# Changing a minibinder against a glyoxalase family protein

The target is a glyoxalase family protein from Haliscomenobacter.

Target sequence: MRDQQLLTIRPELQLDTTSSTPAETFQNQTLRQVLKFQHDLLVAAFRSYIRKRHGVYKALSEKGKLDWISSSLQKDQQLRQLMAGMVIGQFTGAEWEQFAANEPEYLRRLITMLIQRLQTAAEELS

Starting binder: MTEDELYRLLKPHVAEINRIYDEGDDERAFRRMVELARELAKISNFTAQEIFDKLAEGSWLSPDAMERYLRSFN

Co-folded model of the target and the binder:
């Protein structure tokens, strides 16, 4: 029941995976869909993180803002765990098993994609 | 123009590329990136390659997909 409901609410992306590696397939069939579904909540959570830091982000240059987003998720373990959990919490049981079977690689791809999504959403973060 | 001014100029274009990606049209996102790099080089002091590299930096296209499209593009 849970897993079917999760799959039903996700955005449908018609992606060709015939040439894809297993990691690319997981990225395209699980990570992209979940990140798109969770977008607004992920942005809200990161906006809250920014607000607690008293205008530091706002004062940065455009490149500085991009670097700050990347650095925050790379260096702040509590933030990374929270936001990765917001994504992983939307996995089916089968998707969790796939993730756990190659966690170092799939977590790396998840964090990279999360950083990139937040960097594009920078205007929403103010 | 400065590098920070370039990031500011590219910001809406990176957003456009990533909207195309988020619709599931990865090849069109790549082609748009190439087209934009050529167009924006004409109004800046950066080469098309330098602008492409900056657009690619902000693109949600994976390194694997980017490498594949670059090979087929040549």
């Amino acid at each position: 029941m849970r897993d079917q409901q999760l799959l039903t609410i996700r955005p449908e992306l018609q992606l060709d995976t015939t040439s894809s590696t297993p990691a690319e397939t997981f990225q395209n069939q699980t990570l992209r869909q979940v990140l798109k579904f969770q977008h607004d909540l992920l942005v809200a959570a990161f906006r809250s993180y920014i607000r607690k830091r008293h205008g530091v982000y706002k004062a940065l240059s455009e490149k500085g803002k991009l670097d700050w987003i990347s650095s925050s998720l790379q260096k702040d373990q509590q933030l990374r765990q929270l936001m990765a959990g917001m994504v992983i919490g939307q996995f089916t049981g089968a998707e969790w098993e796939q993730f756990a079977a190659n966690e170092p690689e799939y977590l790396r791809r998840l964090i990279t994609m999360l950083i990139q999504r937040l960097q594009t959403a920078a205007e929403e973060l103010s | 123009m400065t590098e920070d001014e370039l990031y500011r100029l590219l910001k809406p274009h990176v957003a456009e590329i990533n909207r195309i990606y988020d619709e599931g049209d990865d090849e069109r996102a790549f082609r748009r990136m190439v087209e934009l790099a050529r167009e924006l080089a004409k109004i800046s002091n950066f080469t098309a390659q330098e602008i492409f590299d900056k657009l690619a930096e902000g693109s949600w296209l994976s390194p694997d997909a980017m490498e594949r499209y670059l090979r087929s593009f040549n």

Nothing here is measured in a lab: the structures and the effect of each change are computed predictions.

## 1. D4H/R8F

With D4H/R8F, the design is expected to be a much weaker binder, so the start remains the running best. In the binder's first helix, Asp4 hydrogen-bonds to the backbone of target Glu62 and Lys63, and both Asp4 and Arg8 rest against Glu62. The variant has no reliable placement on the target. Losing those hydrogen bonds may matter, but either change could be responsible.

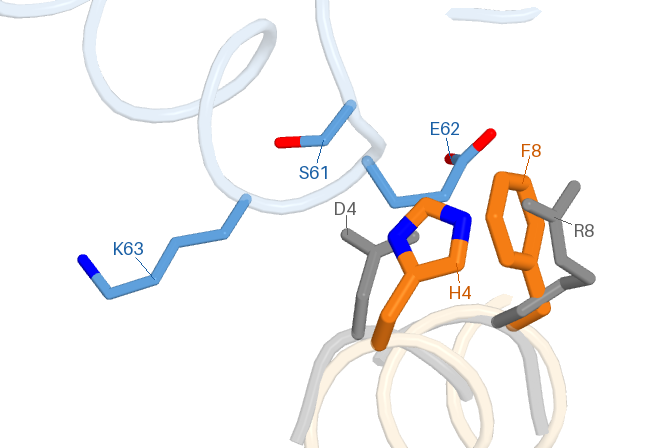
D4H/R8F overlaid on the earlier pose, with old side chains gray, new ones orange, and target Ser61, Glu62 and Lys63 blue. In every panel, a dashed line is a polar contact in that particular model; only those that persist from model to model count as bonds in the text.

## 2. R8D/G24M

R8D/G24M ranks far lower and is dropped. Its bound position is uncertain, so only the old contacts offer clues. Aspartate at binder position 8 could repel target Glu62. Methionine, meanwhile, adds bulk to a loop where Gly24 only grazes target Leu13, Gln14, Leu15 and Arg32.

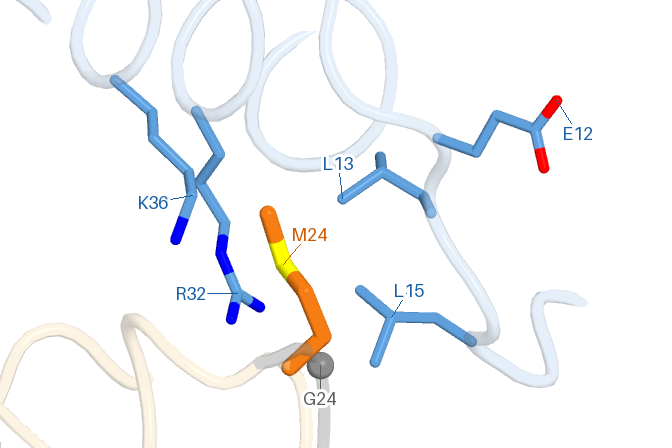
G24M with target Glu12, Leu13, Leu15, Arg32 and Lys36.

## 3. G58L

G58L is predicted to boost binding and becomes the running best. Gly58, in the binder's third helix, hardly reaches target Thr120, whereas leucine settles against target Leu66. Binder Asp4 also gains a hydrogen bond to target Ser61. The benefit plausibly comes from a modestly sized hydrophobic contact, perhaps helped by leucine's preference for helices.

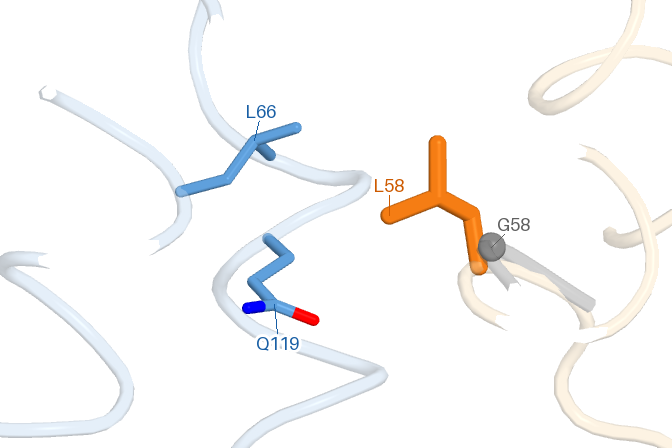
G58L with target Leu66 and Gln119.

## 4. K11R/Y21D

Predicted binding is greatly reduced by K11R/Y21D, and neither change is kept. In the first helix, binder Lys11 forms salt bridges with target Glu62 and Glu123, while Tyr21 lies against target Arg32 and hydrogen-bonds to it. No dependable complex emerges. Arginine preserves the charge, making the lost aromatic ring the likelier cause, though this is not isolated.

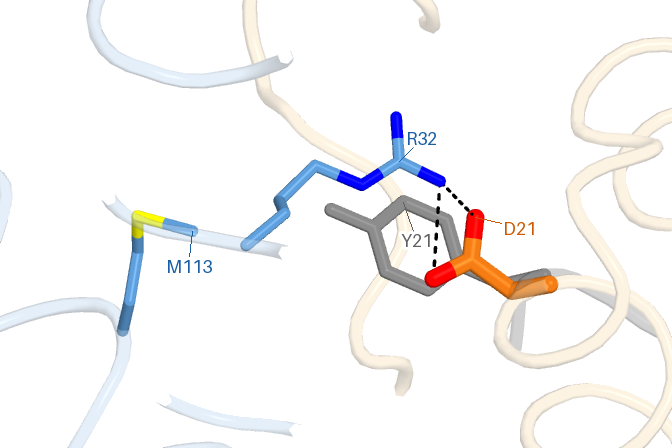
Y21D with target Arg32 and Met113.

## 5. D22M/E57D

D22M/E57D is predicted to diminish binding sharply and is set aside. Binder Asp22, in the first helix, contacts target Lys36 and pairs with target Arg117; binder Glu57, in the third, merely brushes target Gln116. The new contacts are unresolved, but uncharged methionine cannot make the Arg117 salt bridge, which may explain the drop.

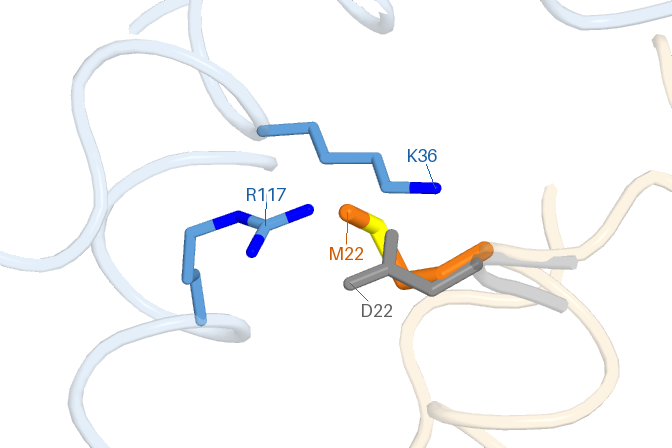
D22M overlaid on the earlier pose, with target Lys36 and Arg117.

## 6. R8K/K54R

With R8K/K54R, predicted binding is improved, and both changes join Leu58 in the running best. Binder Lys8 touches target Glu62 more lightly than arginine does, and position 54, in the third helix, makes no lasting target contact with either side chain. Both swaps preserve positive charge, and the contacts do not explain the gain.

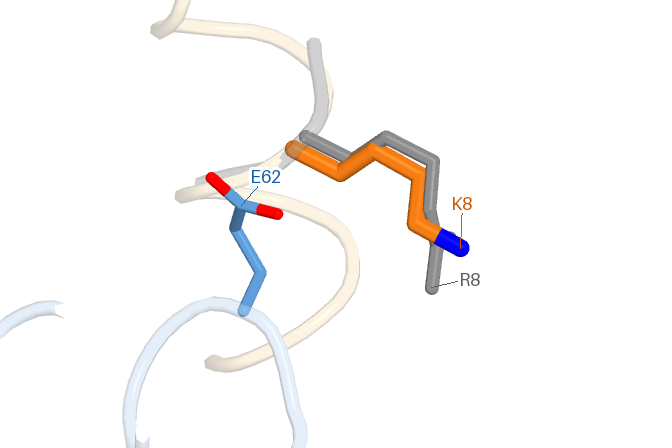
R8K with target Glu62.

## 7. Y21L/L58G

Y21L/L58G ranks far below the running best and is discarded. Leucine at binder position 21 lacks the ring and hydroxyl that tyrosine offers target Arg32, while glycine at 58 removes the side chain resting on target Leu66. The variant cannot be placed with confidence. Since it undoes an earlier gain, the cost of losing Tyr21 alone is unclear.

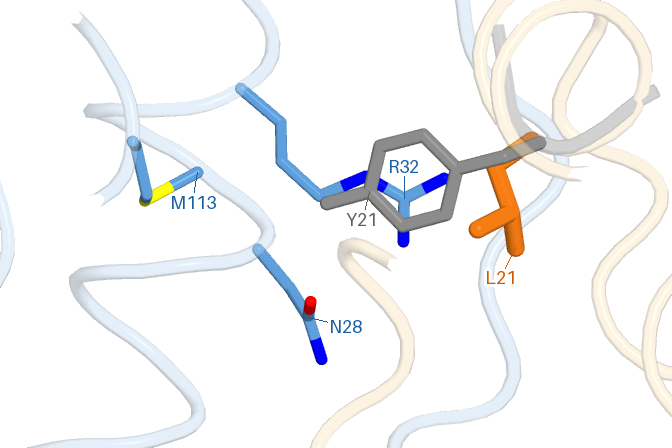
Y21L with target Asn28, Arg32 and Met113.

## 8. Y7L/R68E

The Y7L/R68E variant is expected to be a far weaker binder and is not kept. In the first helix, Leu7 retains tyrosine's contacts with target Lys63 and Leu66 and adds Glu62. In the fourth, Glu68 loses arginine's salt bridge to target Glu24.

Elsewhere, binder Val14 now meets target Thr120, but binder Lys11, Ser59 and Asp64 lose interactions with target Glu123, Gln116 and Arg109, respectively. The charge reversal near Glu24 is a plausible cause, though Y7L may contribute.

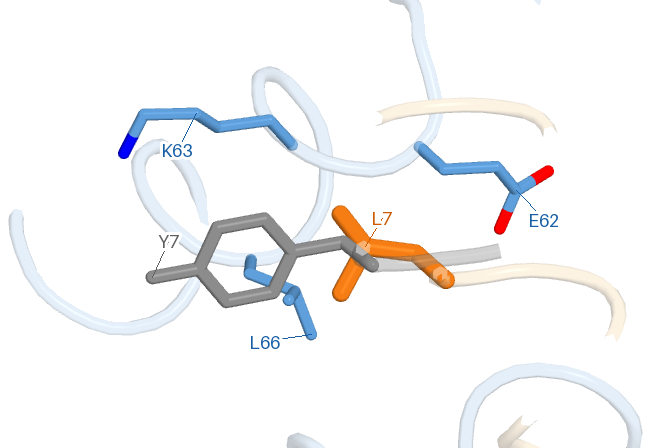
Y7L with target Glu62, Lys63 and Leu66.

## 9. E3Y/D64L

E3Y/D64L greatly reduces predicted binding, so the running best stands. Binder Glu3, in the first helix, only skims target Lys63. Binder Asp64, in the fourth, sits near the like-charged target Glu24 but forms a salt bridge with target Arg109. Leucine would remove both repulsion and attraction. With no trustworthy complex and two changes, the cause stays open.

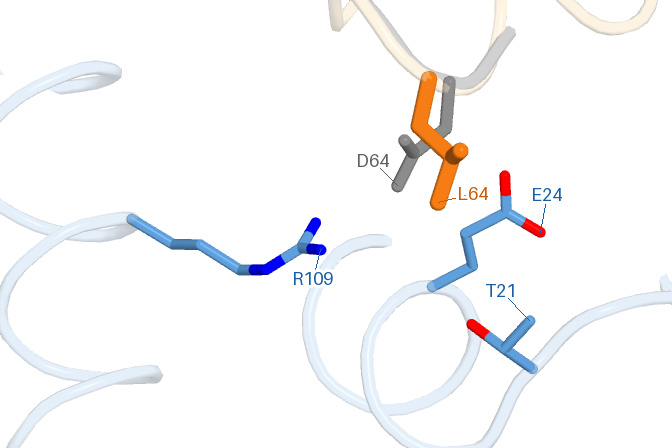
D64L with target Thr21, Glu24 and Arg109.

## 10. L58F

L58F ranks much lower, and leucine stays. The binder's new ring still meets target Leu66 and also reaches Gln119. Binder Asp64 gains packing against target Glu24, while binder Asp4 loses its packing against target Glu62. The larger side chain may nudge the binder out of its preferred seat, suggesting that this site favors an intermediate size.

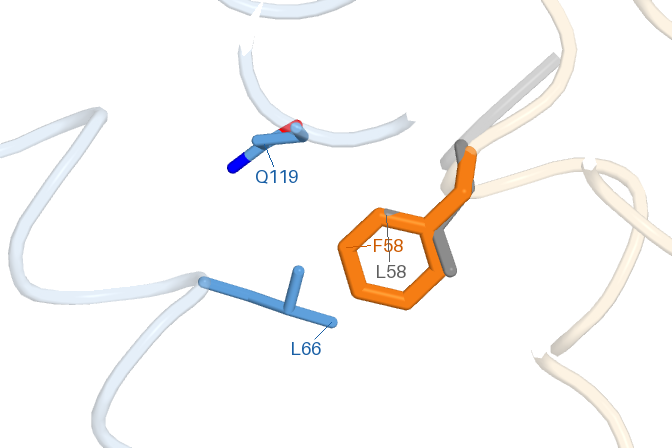
L58F with target Leu66 and Gln119.

## 11. S59R

S59R is predicted to diminish binding greatly and is dropped. Ser59 lies in a binder loop and hydrogen-bonds through its backbone to target Gln116; the arginine variant has no well-defined bound position. A backbone contact still depends on local shape, and small serine may support a loop conformation that arginine disturbs.

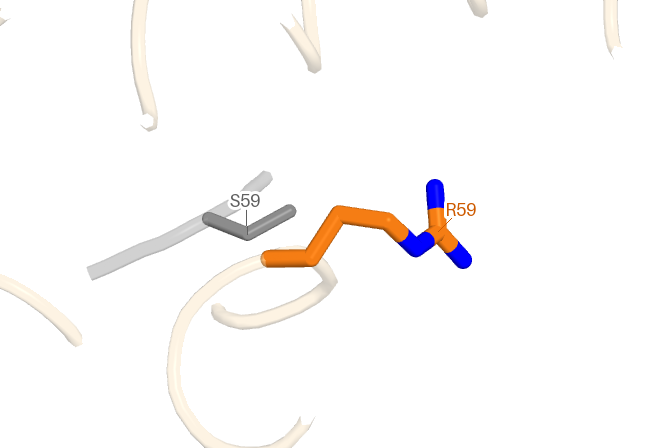
S59R overlaid on the earlier pose, with no target residue near enough to draw.

## 12. G24F

With G24F, predicted binding is much reduced, so glycine remains. Where the binder loop made only glancing contact, phenylalanine presses against target Pro11, Leu13, Leu15, Arg32 and Lys36. Binder Asn18 also gains packing against target Thr120. These added contacts do not explain the loss. The loop may need glycine's backbone freedom, which would also fit the G24M variant.

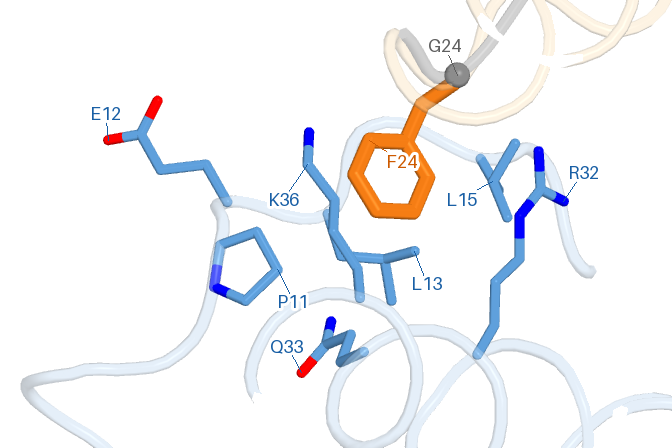
G24F with target Pro11, Leu13, Leu15, Arg32 and Lys36.

## 13. K11L/A65I

K11L/A65I is expected to be a weaker binder and is set aside. Binder Leu11 gives up lysine's salt bridges and only grazes target Glu62, Leu66 and Gln119. In the fourth helix, Ile65 trades a faint contact with target Glu24 for faint ones with Asn28 and Arg32.

Binder Val14 and Asp64 gain some packing, but Trp60 loses its packing against target Thr120, and the fourth helix loses its salt bridges to target Arg109 and Glu24. These losses may outweigh the gains.

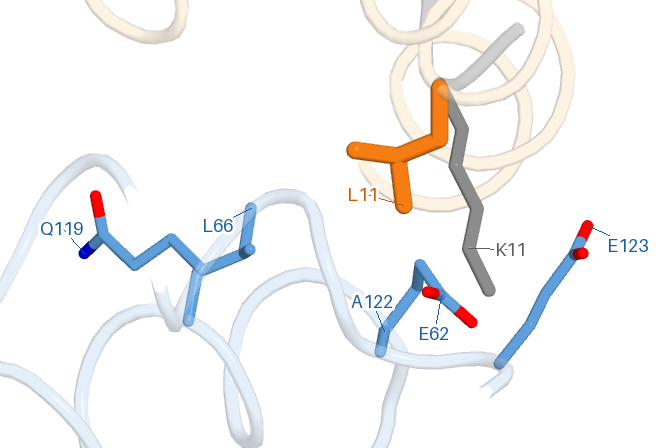
K11L with target Glu62, Leu66, Gln119 and Glu123.

## 14. E3Y

On its own, E3Y ranks far lower and is not kept. The binder's light touch on target Lys63 disappears, while binder Asp64 gains packing against target Glu24. These small shifts hardly explain the result, though glutamate may stabilize the start of the helix. It also means that variant 9 cannot be blamed on D64L.

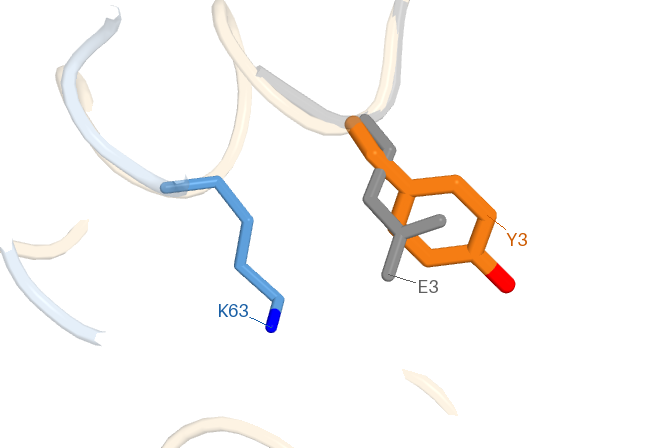
E3Y with target Lys63.

## 15. D4F/R68V

D4F/R68V is predicted to diminish binding severely and is discarded. In the running best, binder Asp4 hydrogen-bonds to target Ser61 and the backbone of Glu62 and Lys63, while binder Arg68 pairs with target Glu24. The variant finds no convincing placement, perhaps because neither hydrophobic side chain can replace these polar links.

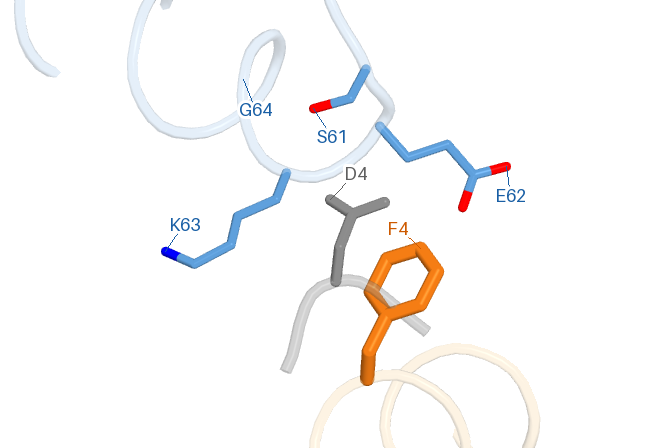
D4F with target Ser61, Glu62, Lys63 and Gly64.

## 16. D4E

D4E reduces predicted binding, so aspartate stays. Binder Glu4 makes the same kinds of contact with target Ser61, Glu62 and Lys63, leaving no obvious missing interaction. Glutamate is one carbon longer and more flexible, so it may pay more to hold the same hydrogen bonds.

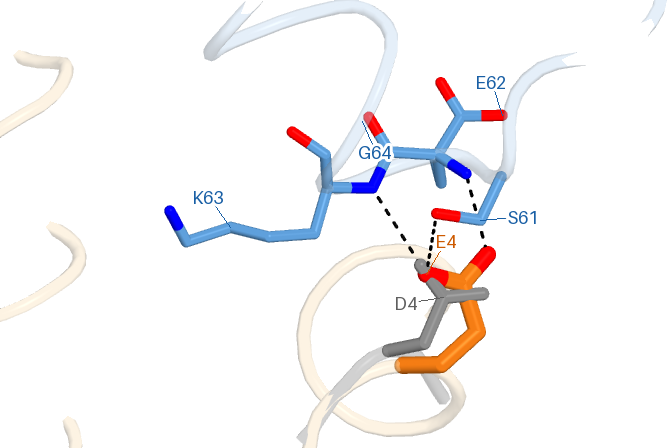
D4E with target Ser61, Glu62, Lys63 and Gly64.

## 17. K11M/W60F

K11M/W60F is expected to be a much stronger binder and becomes the running best. Binder Met11 loses lysine's salt bridges but lies against target Glu62 and Leu66. In the loop, Phe60 gives up tryptophan's hydrogen bonds while staying against target Gln116, Arg117 and Thr120. Binder Tyr7 gains contact with target Glu62, and Leu58 with target Gln119.

Flexible methionine may reach Leu66 better than branched leucine does, and the smaller ring may fit more easily, but neither change is tested alone.

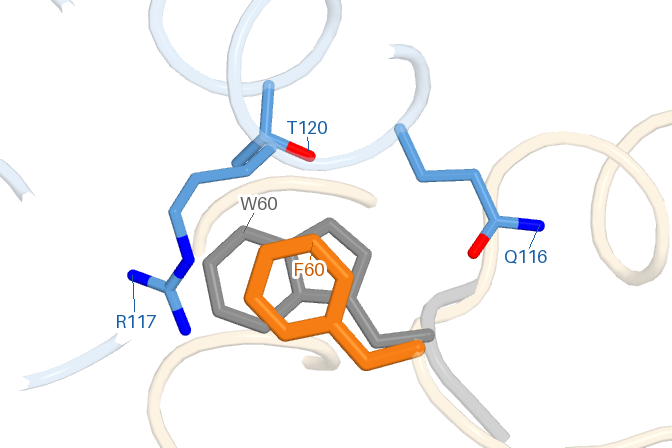
W60F with target Gln116, Arg117 and Thr120.

## What this target wants from a binder

Variant 17 is the overall best. It carries R8K/K11M/K54R/G58L/W60F and ranks far above the start, with a confidently predicted interface.

Final binder: MTEDELYKLLMPHVAEINRIYDEGDDERAFRRMVELARELAKISNFTAQEIFDRLAELSFLSPDAMERYLRSFN

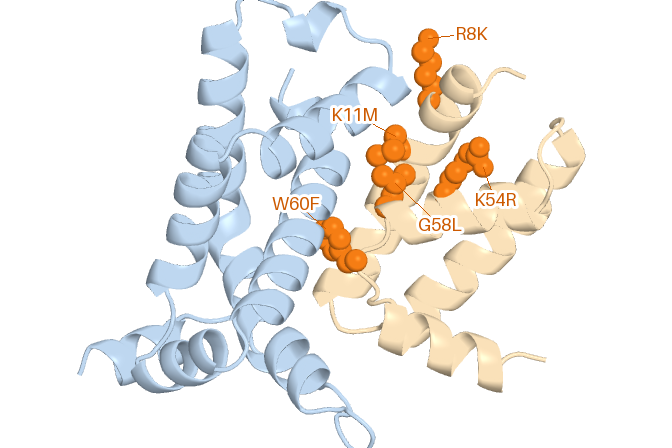
The final complex, with the target pale blue, the binder pale orange, and side chains that differ from the start as orange spheres.

The predictions favor well-fitted hydrophobic packing around target Leu66, supplied by binder Tyr7, Met11 and Leu58. The clearest evidence is at position 58, where leucine outranks both glycine and phenylalanine. Met11 is favored together with Phe60, whose ring covers target Gln116, Arg117 and Thr120.

They also favor keeping the surrounding polar contacts. Position 4 prefers short, acidic aspartate beside target Ser61 to Lys63. Binder Tyr21 and Asp26 hold target Arg32, and Asn18 hydrogen-bonds to target Thr120. Binder Asp22, Asp64 and Arg68 offer opposite charges to target Arg117, Arg109 and Glu24, respectively. Of these polar positions, only Asp4 is tested alone.

The predictions disfavor bulky replacements for binder Gly24 and Ser59, tyrosine at position 3, and phenylalanine at 58. Against this target, a side chain that touches more of the surface can still rank far lower than a smaller one.